Student: The target is a bacterial DUF2249 domain-containing protein, with this sequence: MNLLPQNAQEIEVVGATVPFYKYEENGVTFIQFDSSKAGHPEPMINAMSGLQTIQGDEKLIMLNSKPPMGLFPKIENEFDFEHEEIKPGLTRVVFSKKGQNTTDTNFNDTTCGGGSCSN

The starting minibinder is: SLVVRVEITEDQLIRIVRFIFEFFKGNKRAVKRYLRKILRRNGKRLSSRIRRFLELVIRLLDELDN

This is the structural model for those sequences.
Amino acid sequence: MNLLPQNAQEIEVVGATVPFYKYEENGVTFIQFDSSKAGHPEPMINAMSGLQTIQGDEKLIMLNSKPPMGLFPKIENEFDFEHEEIKPGLTRVVFSKKGQNTTDTNFNDTTCGGGSCSN
Amino acid sequence: SLVVRVEITEDQLIRIVRFIFEFFKGNKRAVKRYLRKILRRNGKRLSSRIRRFLELVIRLLDELDN
């Protein structure tokens, strides 16, 4: 799959009907699935299942034929989401947890950008 | 080939099942069909704990249909 890095690892997601993969890119952990060939209601149920699996600052990537508009009102109090059509008939949705707001939590600034400076 | 286990709490598991029930508006037959689809398509990726839980929900729904 050209949309996944070579080091992606398949993970257990309880409500899934398609494979889910976990990988790290630029210090961010992503969980990704593709429901673009699945029919209603699989895209929404797979998305909800993925949302219950992400932790901390991990992000969920959904590849689907369209944005899951029916899901957004149900989860918007807990999650931020952005979506874009990356090509005709294929939408990429990125979810992240609210309350992981790095811009607000870093009012006490450090030049290192966090607790780990192992470089 | 190797599936990484991810810790999931009981609350998170119940939330997933509740969402499925809500999506199908409490239609027990539709929920059973979807849970069976999960087991068919994803069951080999699931731990035995999770498979047994989903199978238990299916059995309980079968009993409520009688």
């Amino acid at each position: 799959m050209n949309l996944l890095p070579q080091n992606a690892q398949e993970i257990e997601v309880v409500g899934a009907t398609v494979p889910f993969y976990k990988y790290e890119e630029n210090g961010v952990t992503f969980i990704q699935f593709d429901s673009s060939k699945a029919g209603h209601p699989e895209p929404m149920i797979n998305a909800m299942s993925g949302l219950q699996t992400i932790q901390g600052d991990e992000k969920l990537i959904m590849l689907n034929s369209k944005p899951p508009m029916g899901l957004f009102p149900k989860i918007e109090n807990e999650f931020d989401f952005e979506h874009e059509e990356i090509k005709p008939g294929l939408t990429r949705v990125v979810f992240s947890k609210k309350g992981q707001n790095t811009t607000d939590t870093n009012f006490n600034d450090t030049t290192c950008g966090g607790g780990s400076c192992s470089n | 080939s190797l599936v990484v286990r991810v810790e999931i709490t009981e609350d998170q598991l119940i939330r997933i099942v509740r969402f499925i029930f809500e999506f199908f508006k409490g239609n027990k037959r539709a929920v059973k069909r979807y849970l069976r689809k999960i087991l068919r398509r994803n069951g080999k990726r699931l731990s035995s704990r999770i498979r047994r839980f989903l199978e238990l929900v299916i059995r309980l729904l079968d009993e409520l249909d009688n």

Tutor: All the structures and binding outcomes here are computed predictions, and none comes from an assay.

Student: The first trial gives the binder tryptophan in place of Tyr34 and isoleucine in place of Leu46. What happens?

Tutor: The variant is a much poorer predicted binder. Tryptophan, in the binder's second helix, meets the same target residues as tyrosine: Thr17, Pro41, Glu42 and Ile45. Ile46, in a binder loop, keeps the target's Glu12 but loses its Val14, and packing thins elsewhere. Either mutation could be responsible.

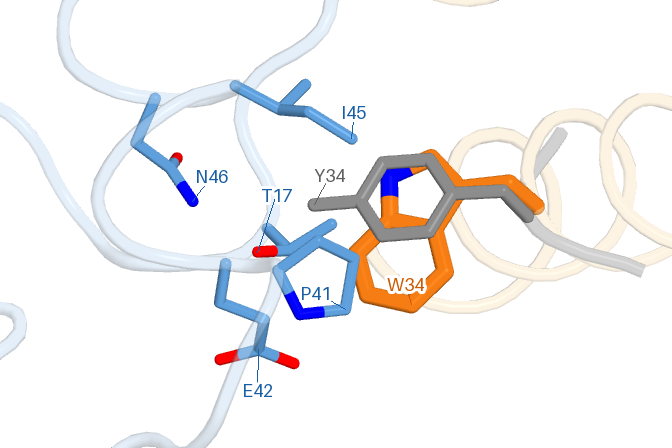
Tryptophan in place of Tyr34 near the target's Thr17, Pro41, Glu42 and Ile45, with the old side chain gray, the new one orange and target residues blue. The close-ups each come from a single predicted structure, whose polar contacts are dashed; a bond that most other predictions lack is treated as absent in the text.

Student: What about isoleucine in place of Val4, with leucine in place of Arg5?

Tutor: That is a poorer predicted binder than the start. Both sit in the binder's opening loop. Leu5 lies against the target's Glu12, as arginine does. Ile4 keeps a backbone hydrogen bond to Glu12, but loses valine's bond to the target's Glu10 and its packing against Gln9 and Ile11, which may explain the decline.

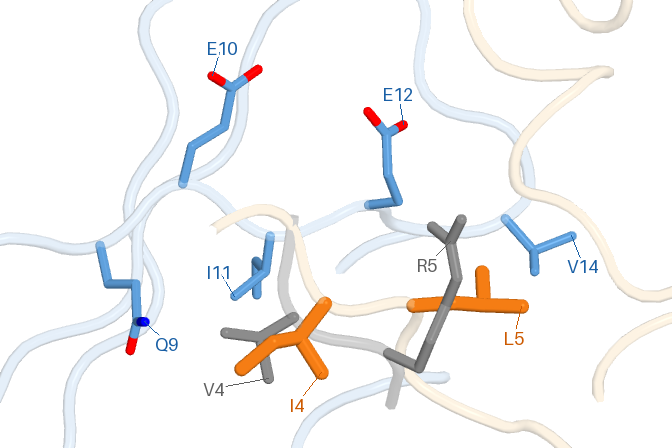
Isoleucine in place of Val4 and leucine in place of Arg5, beside target residues Gln9 to Glu12 and Val14.

Student: And aspartate in place of Glu7?

Tutor: Predicted binding is about the same. Either acid only grazes the target's Gln55 from this loop position, so shortening the side chain probably matters little.

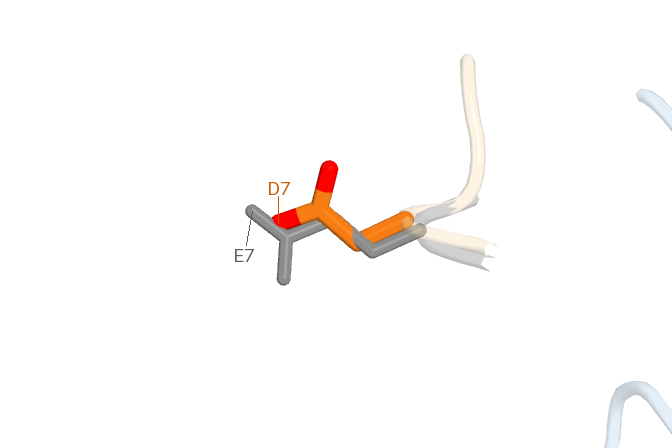
Aspartate in place of Glu7, with no target residue close enough to draw.

Student: How does tryptophan in place of Tyr34 fare alone?

Tutor: It makes a much poorer predicted binder, so this mutation is harmful by itself. Its target neighbours are unchanged, though the binder's Phe19 loses touch with the target's Leu71. The contacts explain little; perhaps the larger ring fits awkwardly between the two proteins.

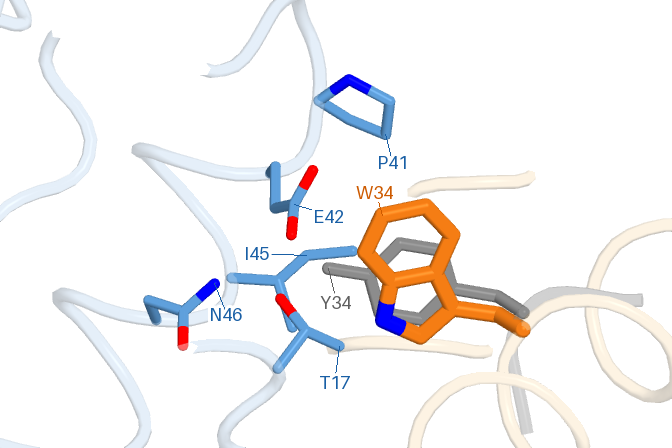
Tryptophan in place of Tyr34, among the target's Thr17, Pro41, Glu42, Ile45 and Asn46.

Student: Suppose glycine goes in place of both Arg15 and Phe24?

Tutor: The result is a much poorer predicted binder, with no reliable placement on the target. In the starting design, Arg15 rests on the target's Gln52 and forms a salt bridge with its Glu78, while Phe24 covers its Pro41. Glycine removes both side chains and may also destabilize the first helix, where they sit.

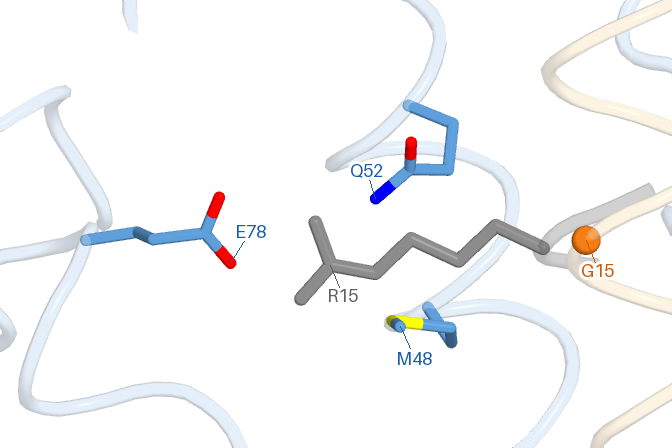
Glycine in place of Arg15, laid onto the earlier design's pose, with the target's Met48, Gln52 and Glu78.

Student: What of lysine in place of Arg5 and tyrosine in place of Phe19?

Tutor: This is neither a better nor a poorer predicted binder, so the start remains the best design so far. Lysine keeps the positive charge beside the target's Glu12. Tyr19, in the first helix, loses the target's Met44 but still reaches Ile45, Met48, Leu71 and Lys74. An aromatic ring seems to suit this largely hydrophobic patch, with or without a hydroxyl.

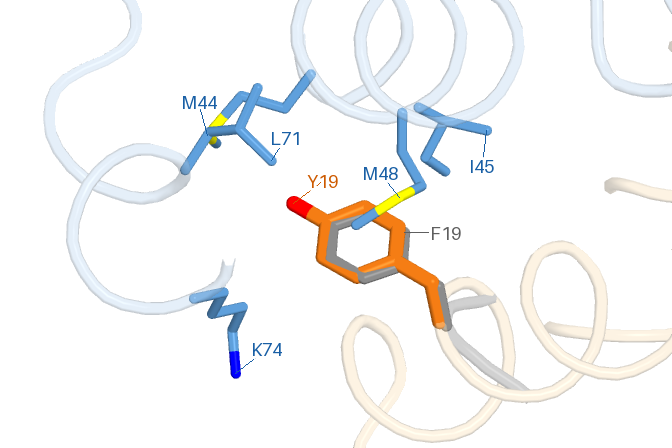
Tyrosine in place of Phe19, with the target's Met44, Ile45, Met48, Leu71 and Lys74.

Student: Next comes leucine in place of Glu7, with histidine in place of Arg41.

Tutor: Together they give a poorer predicted binder. Arg41, in the second helix, packs against the target's Thr17 and pairs with its Glu42. Histidine, shorter and mostly uncharged, makes no lasting contact. Neither does Leu7, but Glu7 has little to lose, so the missing arginine is the likelier cause.

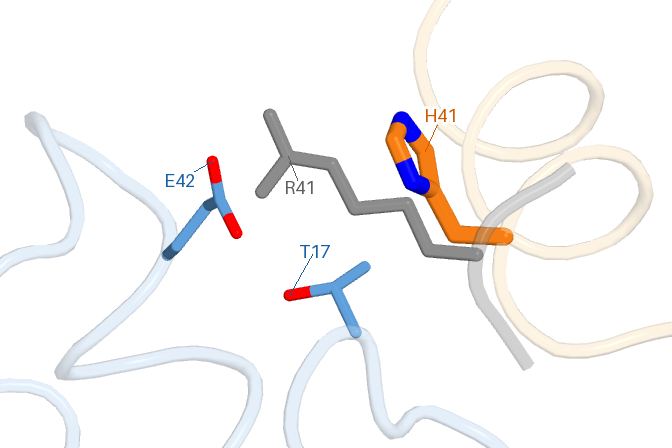
Histidine in place of Arg41, with the target's Thr17 and Glu42.

Student: What does phenylalanine in place of Ile38 do?

Tutor: It yields a much poorer predicted binder. Isoleucine, in the second helix, sits against Gly15 in a target loop. Phenylalanine also reaches the target's Thr17, but the binder's Lys37 loses that residue, and its Tyr34 loses the target's Glu42. The ring probably crowds its neighbours out of position.

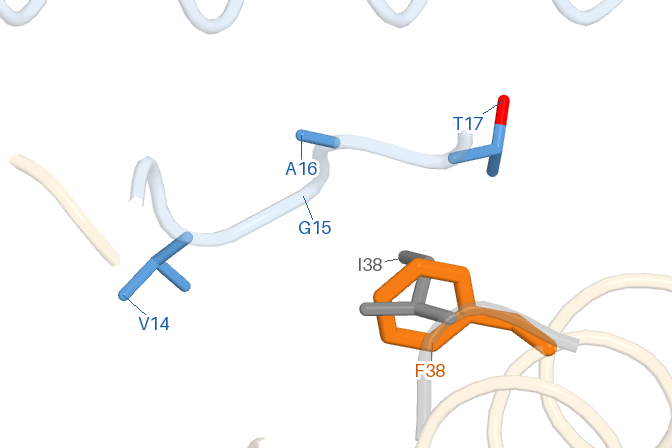
Phenylalanine in place of Ile38, beside the target's Val14, Gly15, Ala16 and Thr17.

Student: How about tyrosine in place of Phe23 and glutamine in place of Asn42?

Tutor: This is a better predicted binder, and it becomes the best design so far. Tyr23, in the first helix, keeps the target's Pro41 and Met44 but loses His40. In the second helix, Asn42 hydrogen-bonds to the target's backbone at Val13 and Ala16; the longer glutamine bonds to the backbone at Val13 and Gly15, and also to Glu12. The binder's Val6 and Arg41 gain bonds to the target's backbone too, though its Arg45 loses a salt bridge with the target's Glu10. Better hydrogen bonding along this loop is a plausible reason, but neither mutation is tried alone.

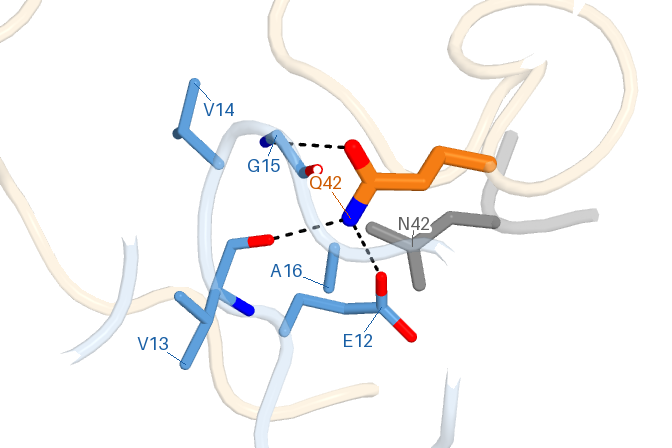
Glutamine in place of Asn42, beside target residues Glu12 to Ala16.

Student: With those carried forward, what about leucine in place of Arg5 alone?

Tutor: That gives a better predicted binder, so Leu5 joins the best design so far. Arginine here only brushes the target's Glu12, whereas leucine packs against it, presumably along the carbon part of the side chain. The gain comes even though the binder's Arg41 loses its salt bridge with the target's Glu42. The earlier decline with Leu5 may therefore reflect Ile4 or the different background.

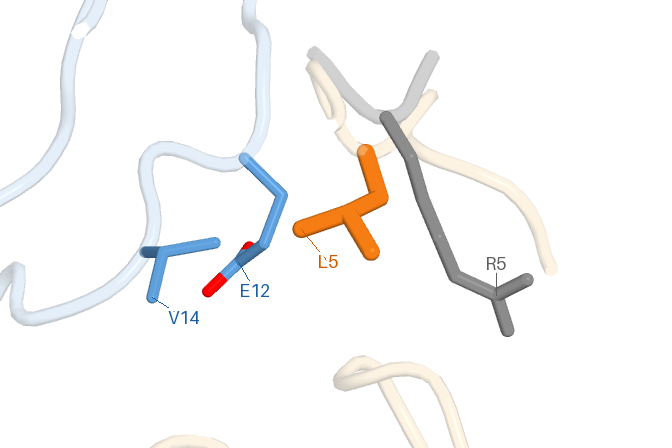
Leucine in place of Arg5, with the target's Glu12 and Val14.

Student: Now leucine in place of Phe24, and isoleucine in place of Leu46?

Tutor: Predicted binding is essentially unchanged, and neither mutation is kept. Leu24 still covers the target's Pro41, and Ile46 still meets its Val14. Both swaps preserve a hydrophobic contact, which may be all these positions need.

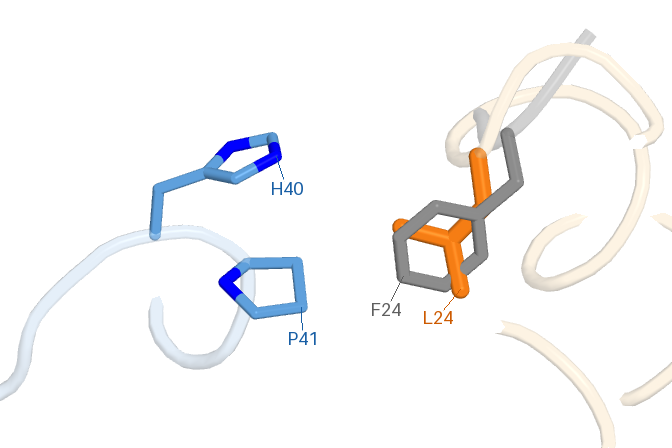
Leucine in place of Phe24, with the target's His40 and Pro41.

Student: What follows from methionine in place of Ala30, with tryptophan in place of Tyr34?

Tutor: The pair makes a poorer predicted binder. Position 30, in the second helix, has no lasting target contact with either side chain. Trp34 adds the target's Thr17 to tyrosine's neighbours, while the binder's Arg15 loses the target's Met48. Tryptophan is the likelier cause, given its earlier result alone.

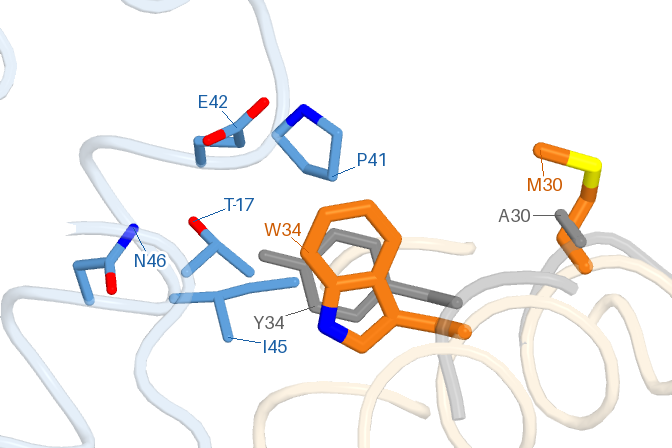
Tryptophan in place of Tyr34 and methionine in place of Ala30, with the target's Thr17, Pro41, Glu42 and Ile45.

Student: And leucine in place of Arg15?

Tutor: It too is a poorer predicted binder. In the best design so far, Arg15 lies along the target's Met48 and Gln52, hydrogen-bonds to the backbone of Lys74 and forms a salt bridge with Glu78. Leucine retains only Gln52. The site appears to need arginine's length and charged tip.

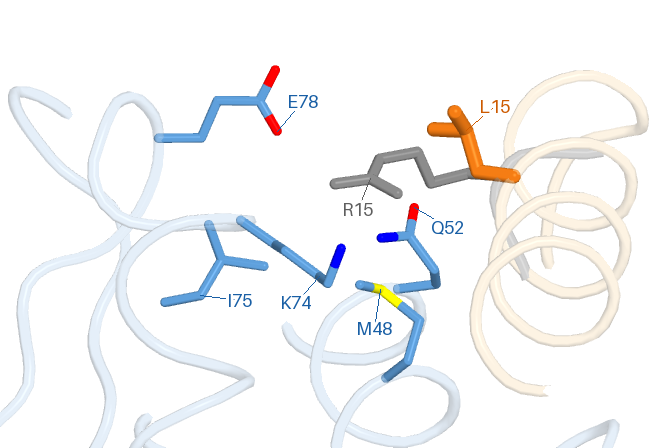
Leucine in place of Arg15, with the target's Met48, Gln52, Lys74 and Glu78.

Student: What about leucine in place of Ile20, with methionine in place of Ala30?

Tutor: This variant is a much poorer predicted binder. Leu20, in the first helix, touches the target's Ile45 just as isoleucine does, and Met30 stays clear of the target. The binder's Gln42 loses its packing against the target's Gly15, but that hardly explains so large a drop. Either mutation might disturb how the binder's helices fit together.

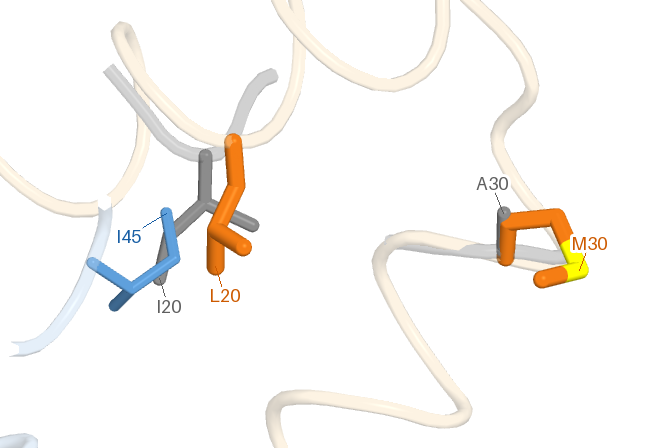
Leucine in place of Ile20 and methionine in place of Ala30, with the target's Ile45.

Student: Take leucine in place of Val3 and arginine in place of Glu55.

Tutor: The variant is about as good a predicted binder as the best design so far, which stays. Leu3, in the opening loop, keeps the target's Glu10 and Glu12 but loses Ile11. Position 55, in the third helix, makes no sustained target contact, which may be why reversing its charge is tolerated.

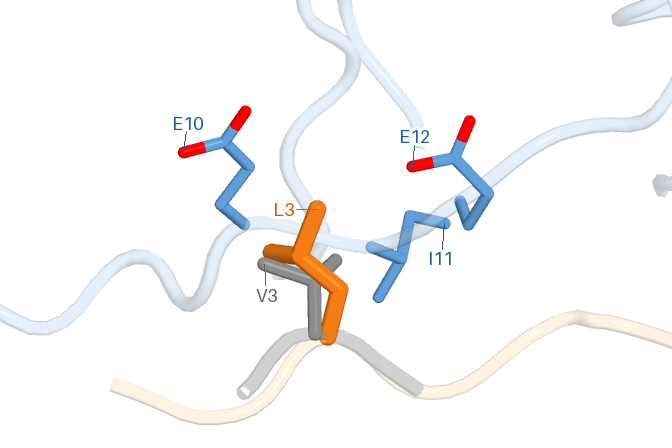
Leucine in place of Val3, with the target's Glu10, Ile11 and Glu12.

Student: How does the best design so far respond to just tryptophan in place of Tyr34?

Tutor: It becomes a much poorer predicted binder. Tryptophan keeps the target's Ile45 but trades Pro41 and Glu42 for Gly15. The binder's Arg15, Phe19 and Glu22 also lose contacts, suggesting that the bulky ring shifts the first helix on the target.

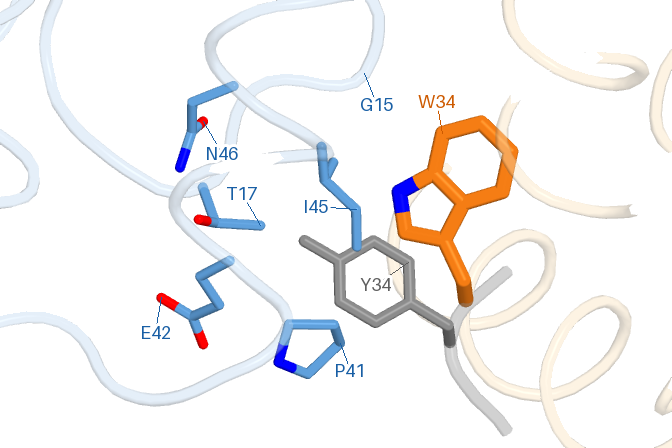
Tryptophan in place of Tyr34, with the target's Gly15, Pro41, Glu42 and Ile45.

Student: And tyrosine in place of Glu22, with phenylalanine in place of Tyr34?

Tutor: That is a much poorer predicted binder. Glu22, in the first helix, forms a salt bridge with the target's Lys74; tyrosine offers a hydrogen bond and packing instead, without the charge. Phe34 keeps the target's Glu42 and Ile45 and gains Thr17, but loses Pro41. The lost charge, the lost hydroxyl or both could matter.

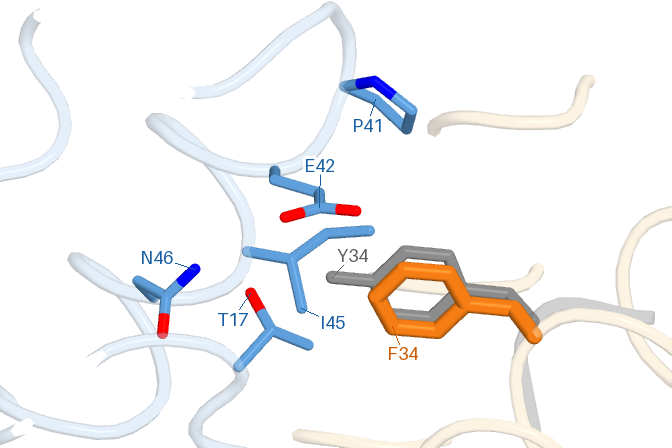
Phenylalanine in place of Tyr34, with the target's Thr17, Pro41, Glu42 and Ile45.

Student: What about lysine in place of Val4 and tyrosine in place of Arg45?

Tutor: They produce a poorer predicted binder. Lys4 preserves the backbone hydrogen bond to the target's Glu12. Tyr45, in the loop after the second helix, still lies against that glutamate but cannot form arginine's salt bridge with it. That is the likelier loss, though the two mutations are not separated.

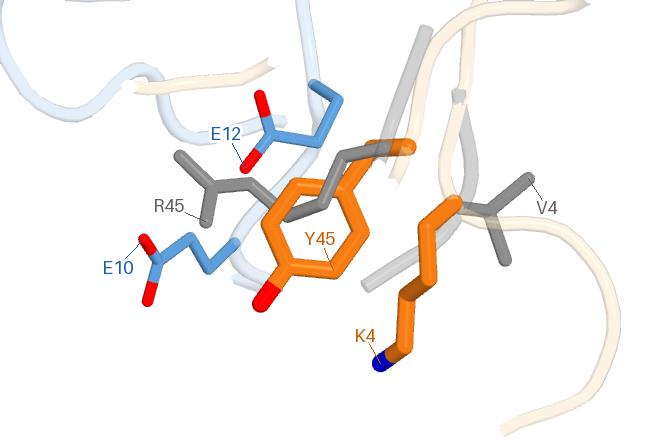
Lysine in place of Val4 and tyrosine in place of Arg45, with the target's Glu10 and Glu12.

Student: And proline in place of Val4?

Tutor: Predicted binding stays about level, and valine is retained. The backbone hydrogen bond to the target's Glu12 survives. Proline has no amide hydrogen, so the bond presumably uses its carbonyl oxygen.

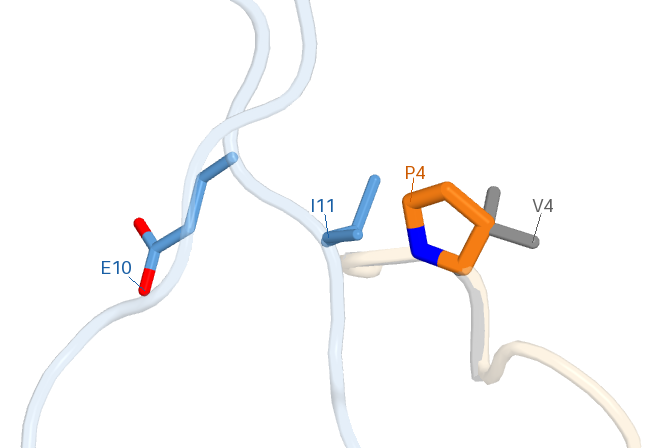
Proline in place of Val4, with the target's Glu10 and Ile11.

Student: Which design comes out best overall?

Tutor: The one carrying Leu5, Tyr23 and Gln42. It is a much better predicted binder than the start, with a confidently modelled interface. Its sequence is: SLVVLVEITEDQLIRIVRFIFEYFKGNKRAVKRYLRKILRRQGKRLSSRIRRFLELVIRLLDELDN

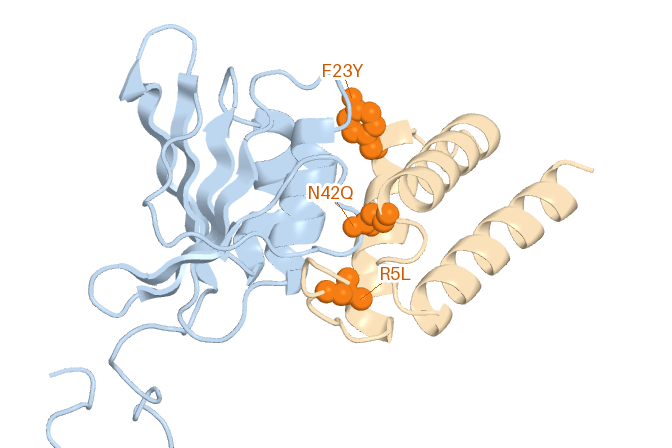
The whole final complex, with the target pale blue, the binder pale orange and the side chains that differ from the start as orange spheres.

Student: So what does this target want from a binder?

Tutor: Along the target's loop from Glu10 to Thr17, the predictions favor backbone hydrogen bonds from binder positions 4 and 6, leucine at 5, and hydrophobic side chains at 8, 46 and 50 around the target's Val14. Glutamine at 42 supplies further hydrogen bonds, though it shares its credit with Tyr23.

On the target's helices, they favor an aromatic ring at binder position 19, isoleucine at 20, a hydrophobic side chain at 24 and tyrosine at 34. Around these, they favor the binder's Arg15 facing the target's Glu78 and, less certainly, Arg45 facing Glu12, Glu22 facing Lys74, and Arg41 beside Thr17.

The mutations to avoid are tryptophan at 34, phenylalanine at 38, leucine at 15, and glycines at 15 and 24 together. In these predictions, touching more of the target does not make up for a side chain that appears too bulky for its site.